# Reshaping a nanobody's loops against an HMA domain protein

Our target was an HMA domain-containing protein from a Bacteroidota bacterium.

Target sequence: MKNKIIIIALLFSGFTSAFTNKSFASVIGGKEKAVIQTSAMCGECQEKIEGAVKILDGIKSVDLNLDNKKLTVVFNPTLISLAQIKTAISAVGYDADEVKANGEAYNNLPKCCKKDGHE

Starting nanobody, numbered sequentially rather than by an antibody scheme: QVQLQESGGGLVQAGGSLRLSCAASGIKLENSFKAWYRQTPGKQRERIAIILGAGLALYVDSVKGRFTISRDDAKNTMYLQMNSLIPEDTAVYYCNLRDFAGHGFGNFWGRGTQVTVSS

This is the structural model for those sequences.
């Protein structure tokens, strides 16, 4: 385990050494924001990805930017994890950062949503 | 012309089990989000279980470990296995399909089936 002791003791002038990995985010008010790189290609992709995430418990907002394919999501981390959000995107056939699209779900996408079919 | 028909509801003693079925026609389950909702009098309809495209199942806390959502794509039917029923589970249960398969956003509901749990 590398570089991982992060102690959250900010009230004491920078005493922080509680080491968790890169997913350690500030959780204030049951609200967390994440940006997820997706493989979205078109408006139909946007509708499917946003729909899949929006239906999950704990999601406060979603916004997919088709220009850079990034999904911005605001969620309550006590109700749903970032990993579960990424799994939902994969389950409907799209990449979500390191989580690759489920192959069967990808194959069931319309042609306009596939890398070779969108022209 | 899309129709969803629930069955398997009824009266059951506390501690008992029921299996609800939802047969679909005019739509294929395999490319849809599949969910069960329930509604008690005077309250809004609430989602209790959902299957996302790749078989990811999510549950509200009140039914976790007692209810299991499943599907049989060959029969175009989804199920809700309800175990260890308590009187608070008394409600009208609805199946719901959300179709994202590239032909627009479809949101389809069954007529509901009553489940009554007596003590």
């Amino acid at each position: 385990m590398k570089n991982k002791i992060i102690i959250i003791a900010l009230l004491f002038s920078g005493f922080t050494s509680a080491f968790t990995n890169k997913s350690f985010a500030s959780v204030i008010g049951g609200k967390e924001k994440a940006v997820i790189q997706t493989s979205a290609m078109c408006g139909e992709c946007q509708e499917k990805i946003e729909g899949a995430v929006k239906i999950l418990d704990g999601i406060k907002s979603v916004d997919l930017n088709l220009d850079n394919k990034k999904l911005t999501v605001v969620f309550n981390p006590t109700l749903i994890s970032l990993a579960q959000i990424k799994t939902a995107i994969s389950a409907v056939g799209y990449d979500a950062d390191e989580v690759k699209a489920n192959g069967e779900a990808y194959n069931n996408l319309p042609k306009c949503c596939k890398k070779d079919g969108h022209e | 012309q899309v129709q969803l028909q629930e069955s398997g509801g009824g009266l059951v003693q506390a501690g008992g089990s029921l299996r609800l079925s939802c047969a679909a026609s005019g739509i294929k389950l395999e490319n849809s989000f599949k969910a069960w909702y329930r509604q008690t009098p005077g309250k809004q309809r609430e989602r209790i279980a959902i299957i996302l495209g790749a078989g990811l199942a999510l549950y509200v806390d009140s039914v976790k470990g007692r209810f299991t959502i499943s599907r049989d794509d060959a029969k175009n039917t989804m199920y809700l296995q309800m175990n260890s029923l308590i009187p608070e589970d008394t409600a009208v249960y609805y199946c719901n399909l959300r179709d994202f398969a590239g032909h627009g956003f479809g949101n389809f509901w069954g007529r509901g089936t009553q489940v009554t749990v007596s003590s």

All the structures and binding outcomes here were predicted by computer, and none was measured.

## CDR1 and the target's Glu104

We began with E30R and G53A, and this design was predicted to bind better than the starting nanobody. In CDR1, Glu30 had made no lasting contact, whereas Arg30 formed a salt bridge with the target's Glu104, a natural pairing of opposite charges. In CDR2, Ala53 only grazed the target's Ala91, as the glycine had.

The whole pose also shifted. The binder's Phe33 gained contact with target Ala91, while its Phe100 met target Ala52 and made a backbone hydrogen bond to target Lys48. The salt bridge was a plausible reason for the gain, but neither change was tested alone. Both went forward in what I'll call the current lead.

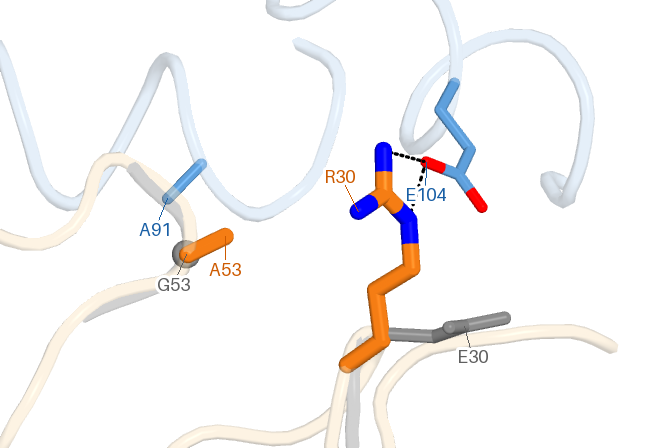
E30R and G53A are shown with the old binder laid onto the new pose, old side chains in gray, new ones in orange, and target Ala91 and Glu104 in blue. Throughout, dashed lines are the polar contacts of just the one model drawn; the discussion ignores those that don't recur across predictions.

## The CDR2 leucines and the CDR3 loop

Next came L58F with G104E, and predicted affinity was far lower than the current lead's. The binder's Leu58 had rested against target Gln84, and the backbone of its Gly104 had hydrogen-bonded to target Glu44 and Lys48. The variant could not be placed reliably, so we could only infer a cause. Glutamate may have restricted the loop's backbone or repelled the target's Glu44.

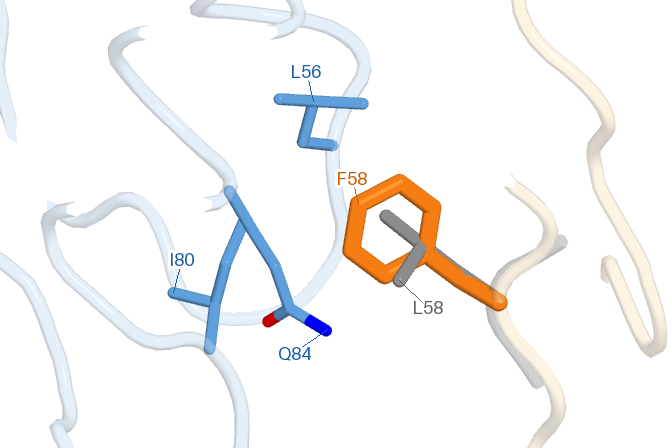
L58F is shown with target Leu56, Ile80 and Gln84.

The design with H103P and G104P was expected to be a much weaker binder. In the current lead, His103 hydrogen-bonded to target Glu44 and lay against both that residue and target Pro110. No dependable pose emerged for the variant. Proline constrains the backbone and has no amide hydrogen to donate, so these changes probably disrupted the hydrogen bonding along this stretch of CDR3.

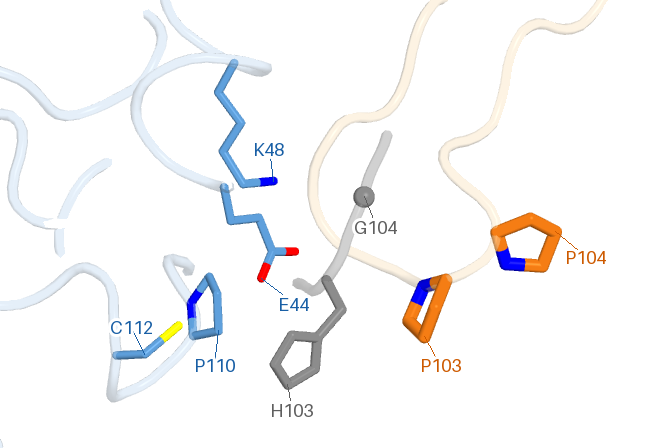
H103P and G104P are laid onto the earlier pose beside target Glu44, Lys48, Pro110 and Cys112.

With L56V and A101L, the nanobody was predicted to bind far more weakly. Its Leu56 had sat against target Gln84 and Thr87, and its Ala101 against target Asn108. The new contacts were uncertain. Valine might have been too short, or leucine too bulky, and we could not separate those possibilities.

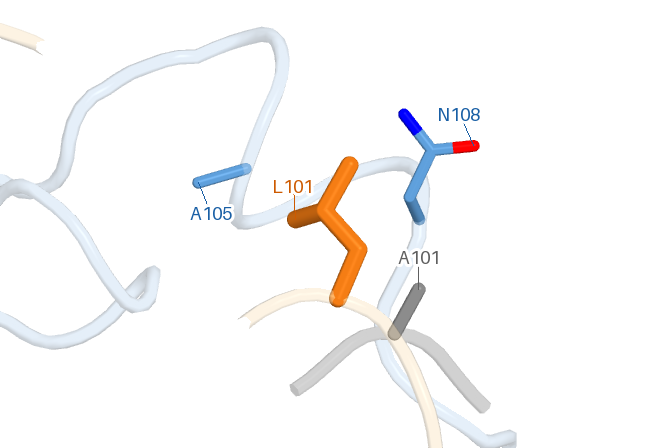
A101L appears with target Ala105 and Asn108.

L58M together with F100Y greatly underperformed in silico. The binder's Leu58 had touched target Gln84, while its Phe100 had nestled among target Lys48, Gly51, Ala52 and Val92. That largely nonpolar patch may have been a poor home for tyrosine's hydroxyl, although there was no trustworthy pose to check.

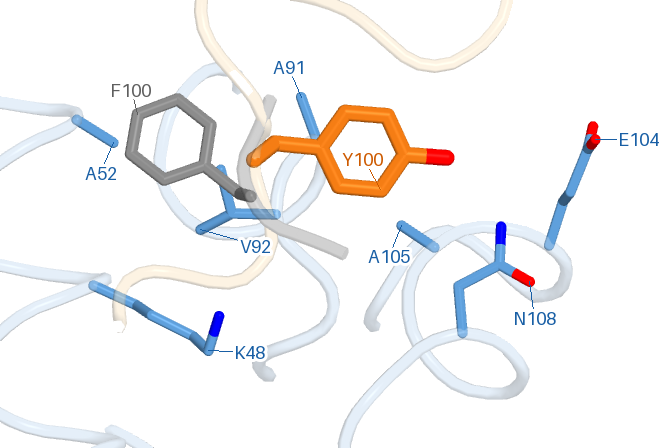
F100Y is overlaid on the earlier pose, with target residues including Lys48, Ala52, Ala91 and Val92.

For R30K and F100M, predicted affinity was much lower, and the binding geometry was unresolved. Lysine kept the positive charge, but may not have reproduced arginine's salt bridge to target Glu104. Methionine remained hydrophobic, but lacked the flat ring that had lain over target Gly51 and Ala52. Preserving the general chemistry was apparently not enough.

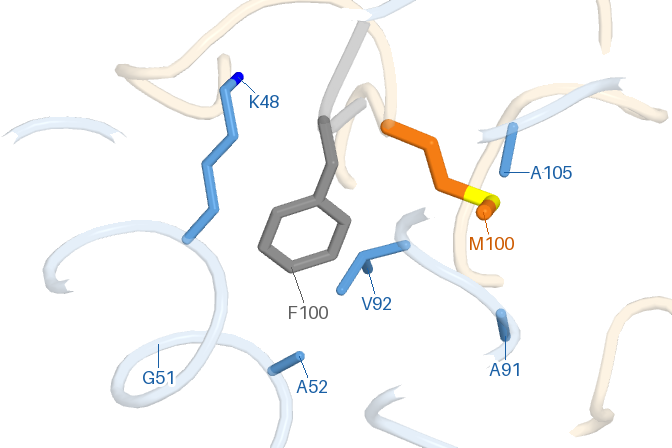
F100M is set on the earlier pose among target residues including Lys48, Gly51, Ala52 and Val92.

Then L56V and L58M were combined, and the design was predicted to bind far worse. The original leucines had covered target Gln84 and Thr87, and their replacements gave no convincing arrangement. Because both changes lay in CDR2, this suggested that even mild alterations in its shape could unsettle the interface.

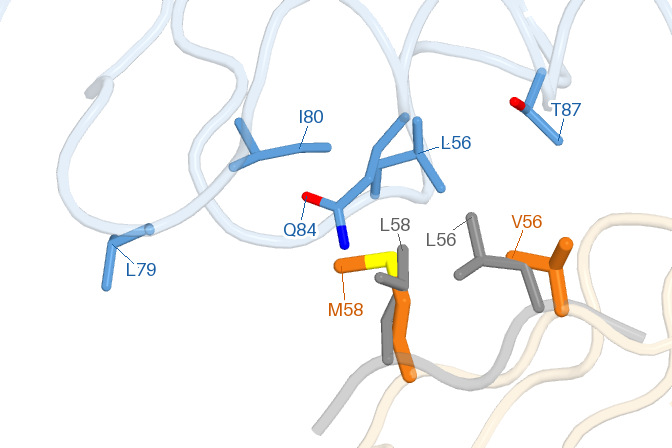
The binder's L58M and L56V are shown with target Leu56, Leu79, Ile80, Gln84 and Thr87.

A design carrying L29I and L58F was expected to be a weaker binder than the current lead. The binder's Leu29 had no persistent target contact, while its Leu58 had met target Gln84. Isoleucine might have altered the shape of CDR1, but with the new pose in doubt, the contacts did not explain the loss.

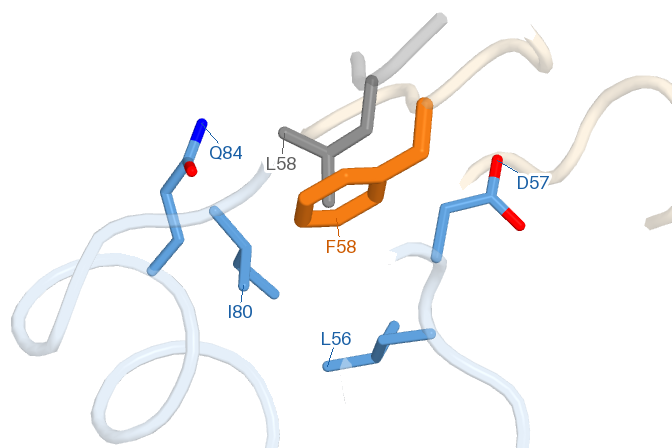
L58F is drawn beside target Leu56, Asp57, Ile80 and Gln84.

L56W with F105Y gave a far lower predicted affinity. The binder's Phe105 had only brushed target Glu47, whereas its Leu56 had fitted against target Gln84 and Thr87. Tryptophan may have been too large there, though without a reliable structure we could not rule out the tyrosine.

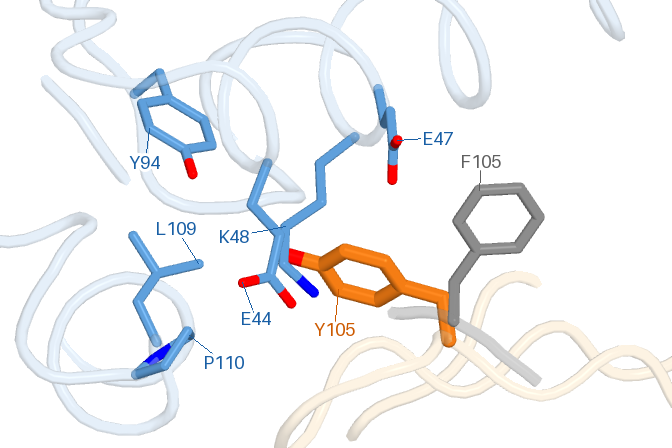
F105Y is superimposed on the earlier pose, with target residues including Glu44, Glu47, Lys48 and Tyr94.

After L56Y and G102E, the nanobody was predicted to bind much more weakly, and its position was unclear. Besides replacing the leucine at target Gln84 and Thr87, this design replaced a glycine whose backbone hydrogen-bonded to target Lys48 and to the backbone of target Asn108. Such a close approach may have left little room for glutamate.

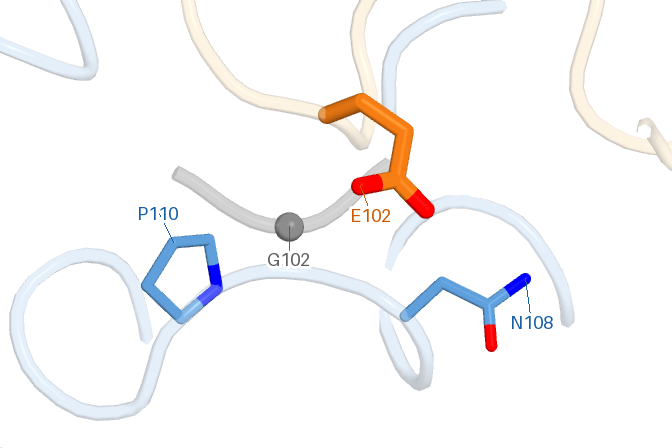
G102E is shown near target Asn108 and Pro110.

F100S and A101I together underperformed in silico by a wide margin, leaving no credible pose. Small, polar serine probably could not cover the target patch around Ala52 and Val92, and branched isoleucine may have crowded target Asn108. The current lead still carried only E30R and G53A.

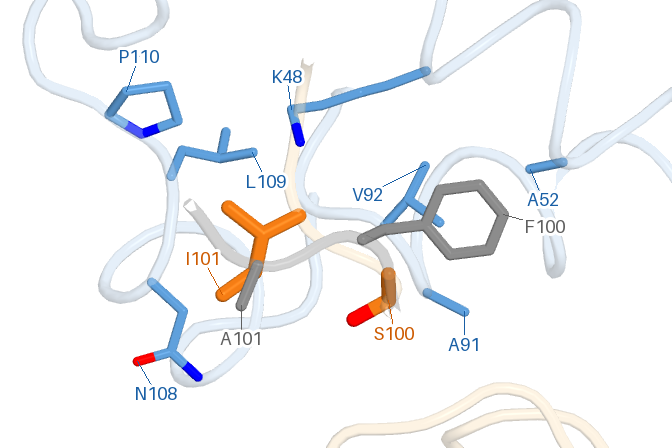
F100S and A101I are laid onto the earlier pose, with target residues including Lys48, Ala52, Val92 and Asn108.

The pairing of R98W and G102H was predicted to bind worse. Here we could compare contacts directly. The binder's Trp98 leaned on target Ile55, just as the arginine had. Its His102 kept the backbone hydrogen bond to target Lys48 but lost the one to target Asn108. That fitted the idea that glycine allowed a close backbone approach, although the tryptophan could also have contributed.

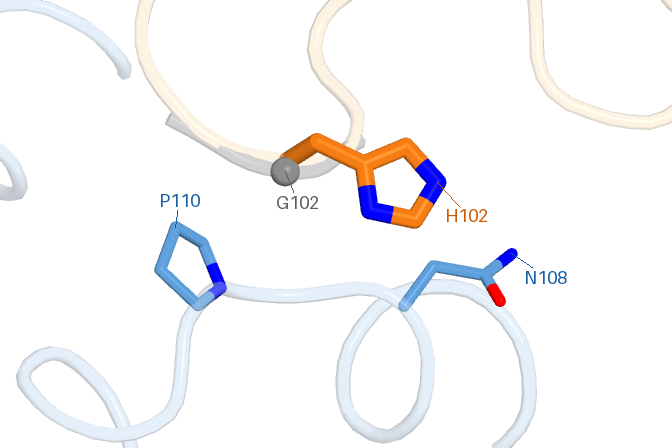
G102H appears beside target Asn108 and Pro110.

## Around the target's Asn108 and Gln84

With N31L and A101S, the design was predicted to bind more tightly. The binder's Asn31 had only skimmed target Glu104 and Asn108, whereas Leu31 settled against target Glu104, perhaps using the nonpolar stem of that side chain. Ser101 kept alanine's contact with target Asn108, consistent with a small residue fitting there. Neither change could take sole credit, and both joined the current lead.

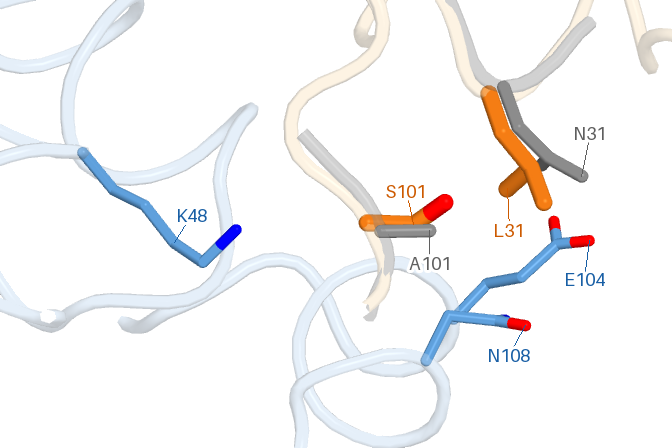
N31L and A101S are shown with target Lys48, Glu104 and Asn108.

On that background came L58F and F105I, and predicted affinity was far higher. Where the binder's Leu58 had met only target Gln84, Phe58 also reached the target's Leu56 and Ile80, hydrophobic partners well suited to an aromatic ring. In CDR3, Phe105 had by now been resting on target Glu47 and Lys48, and Ile105 kept only the lysine contact. Elsewhere, the binder's Leu31 gained contact with target Asn108, and its Leu52 lost contact with target Thr87.

It was tempting to credit the ring, but remember that L58F had underperformed alongside both G104E and L29I. Those partners may have masked a benefit, or the gain may have depended on Ile105 or the newer background. Both changes were carried forward.

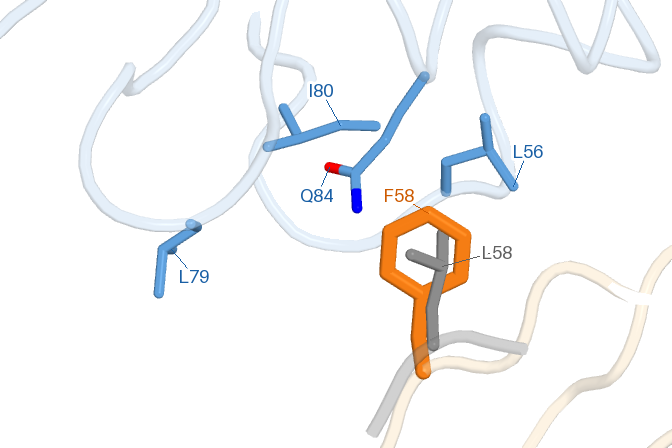
L58F is pictured with target Leu56, Leu79, Ile80 and Gln84.

## CDR1 and CDR2 near the target's Asn108 and Ala91

K28S with A54G left predicted affinity about the same. The binder's Lys28 had grazed target Asn108, and its Ala54 had grazed target Thr87 and Ala91. Neither replacement held a steady contact, suggesting that those light touches mattered little. The current lead stayed in place.

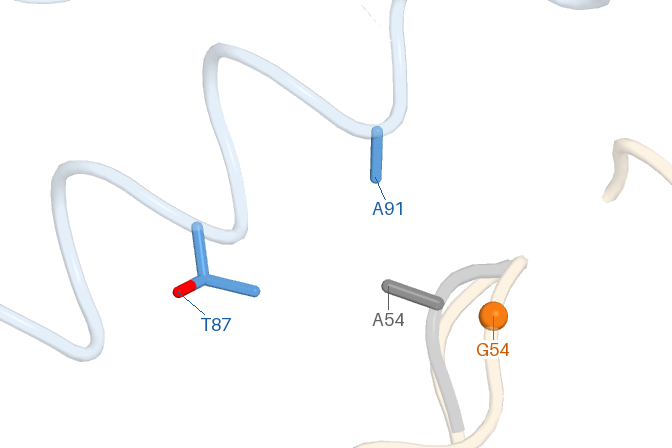
A54G is shown with target Thr87 and Ala91.

K28S with K34L performed about as well as the current lead in silico. The light touch on target Asn108 disappeared again, and binder position 34 made no stable contact as either residue. The binder's Leu31 picked up target Ala105 and its Ile50 picked up target Ile55, while its Ser101 lost target Asn108. These shifts brought no clear advantage, and the changes were not kept.

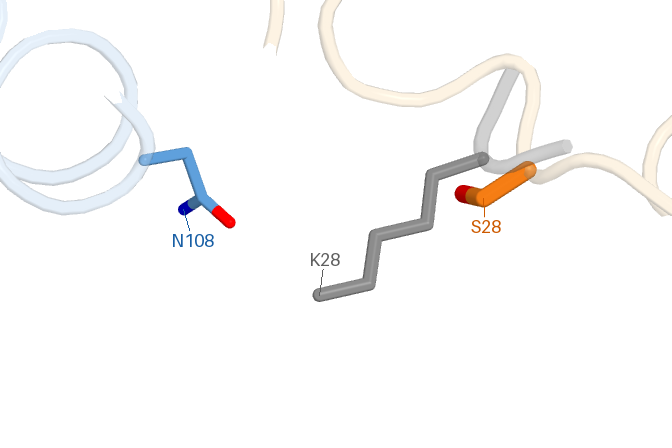
K28S is drawn with target Asn108.

## The whole interface

The best design overall carried E30R, N31L, G53A, L58F, A101S and F105I. Its interface was modelled with confidence, and it was expected to be a far stronger binder than the starting nanobody.

Final sequence: QVQLQESGGGLVQAGGSLRLSCAASGIKLRLSFKAWYRQTPGKQRERIAIILAAGLAFYVDSVKGRFTISRDDAKNTMYLQMNSLIPEDTAVYYCNLRDFSGHGIGNFWGRGTQVTVSS

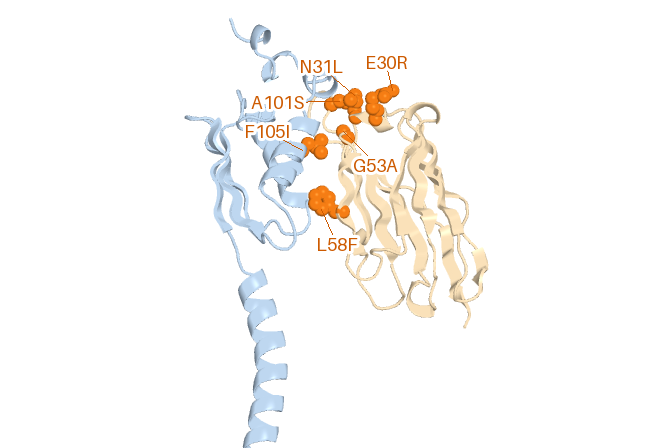
The final complex is shown with the target in pale blue, the binder in pale orange, and side chains that differ from the start as orange spheres.

So what did this target want? Since changes came in pairs, preferences at single positions remained inferences. The predictions favored hydrophobic coverage, with the binder's Phe33 and Phe100 over target Ala52 and Val92, its Leu52 against target Leu56 and Ala88, and its own Leu56 against target Gln84 and Thr87. They favored aromatic Phe58 near target Ile80, in combination with Ile105 beside target Lys48.

Around those contacts, they favored positive charge facing the target's acids, with binder Arg30 at Glu104 and framework Arg47 at Asp57. The binder's Arg98 lay against target Ile55, while nonpolar Leu31 and small Ser101 met target Asn108. In CDR3, Gly102, His103 and Gly104 supplied hydrogen bonds to target Glu44, Lys48 and Asn108.

The predictions disfavored designs that replaced the binder's Leu56 or Phe100, put a bulky side chain at its position 101, or gave up the flexible glycines at its positions 102 and 104.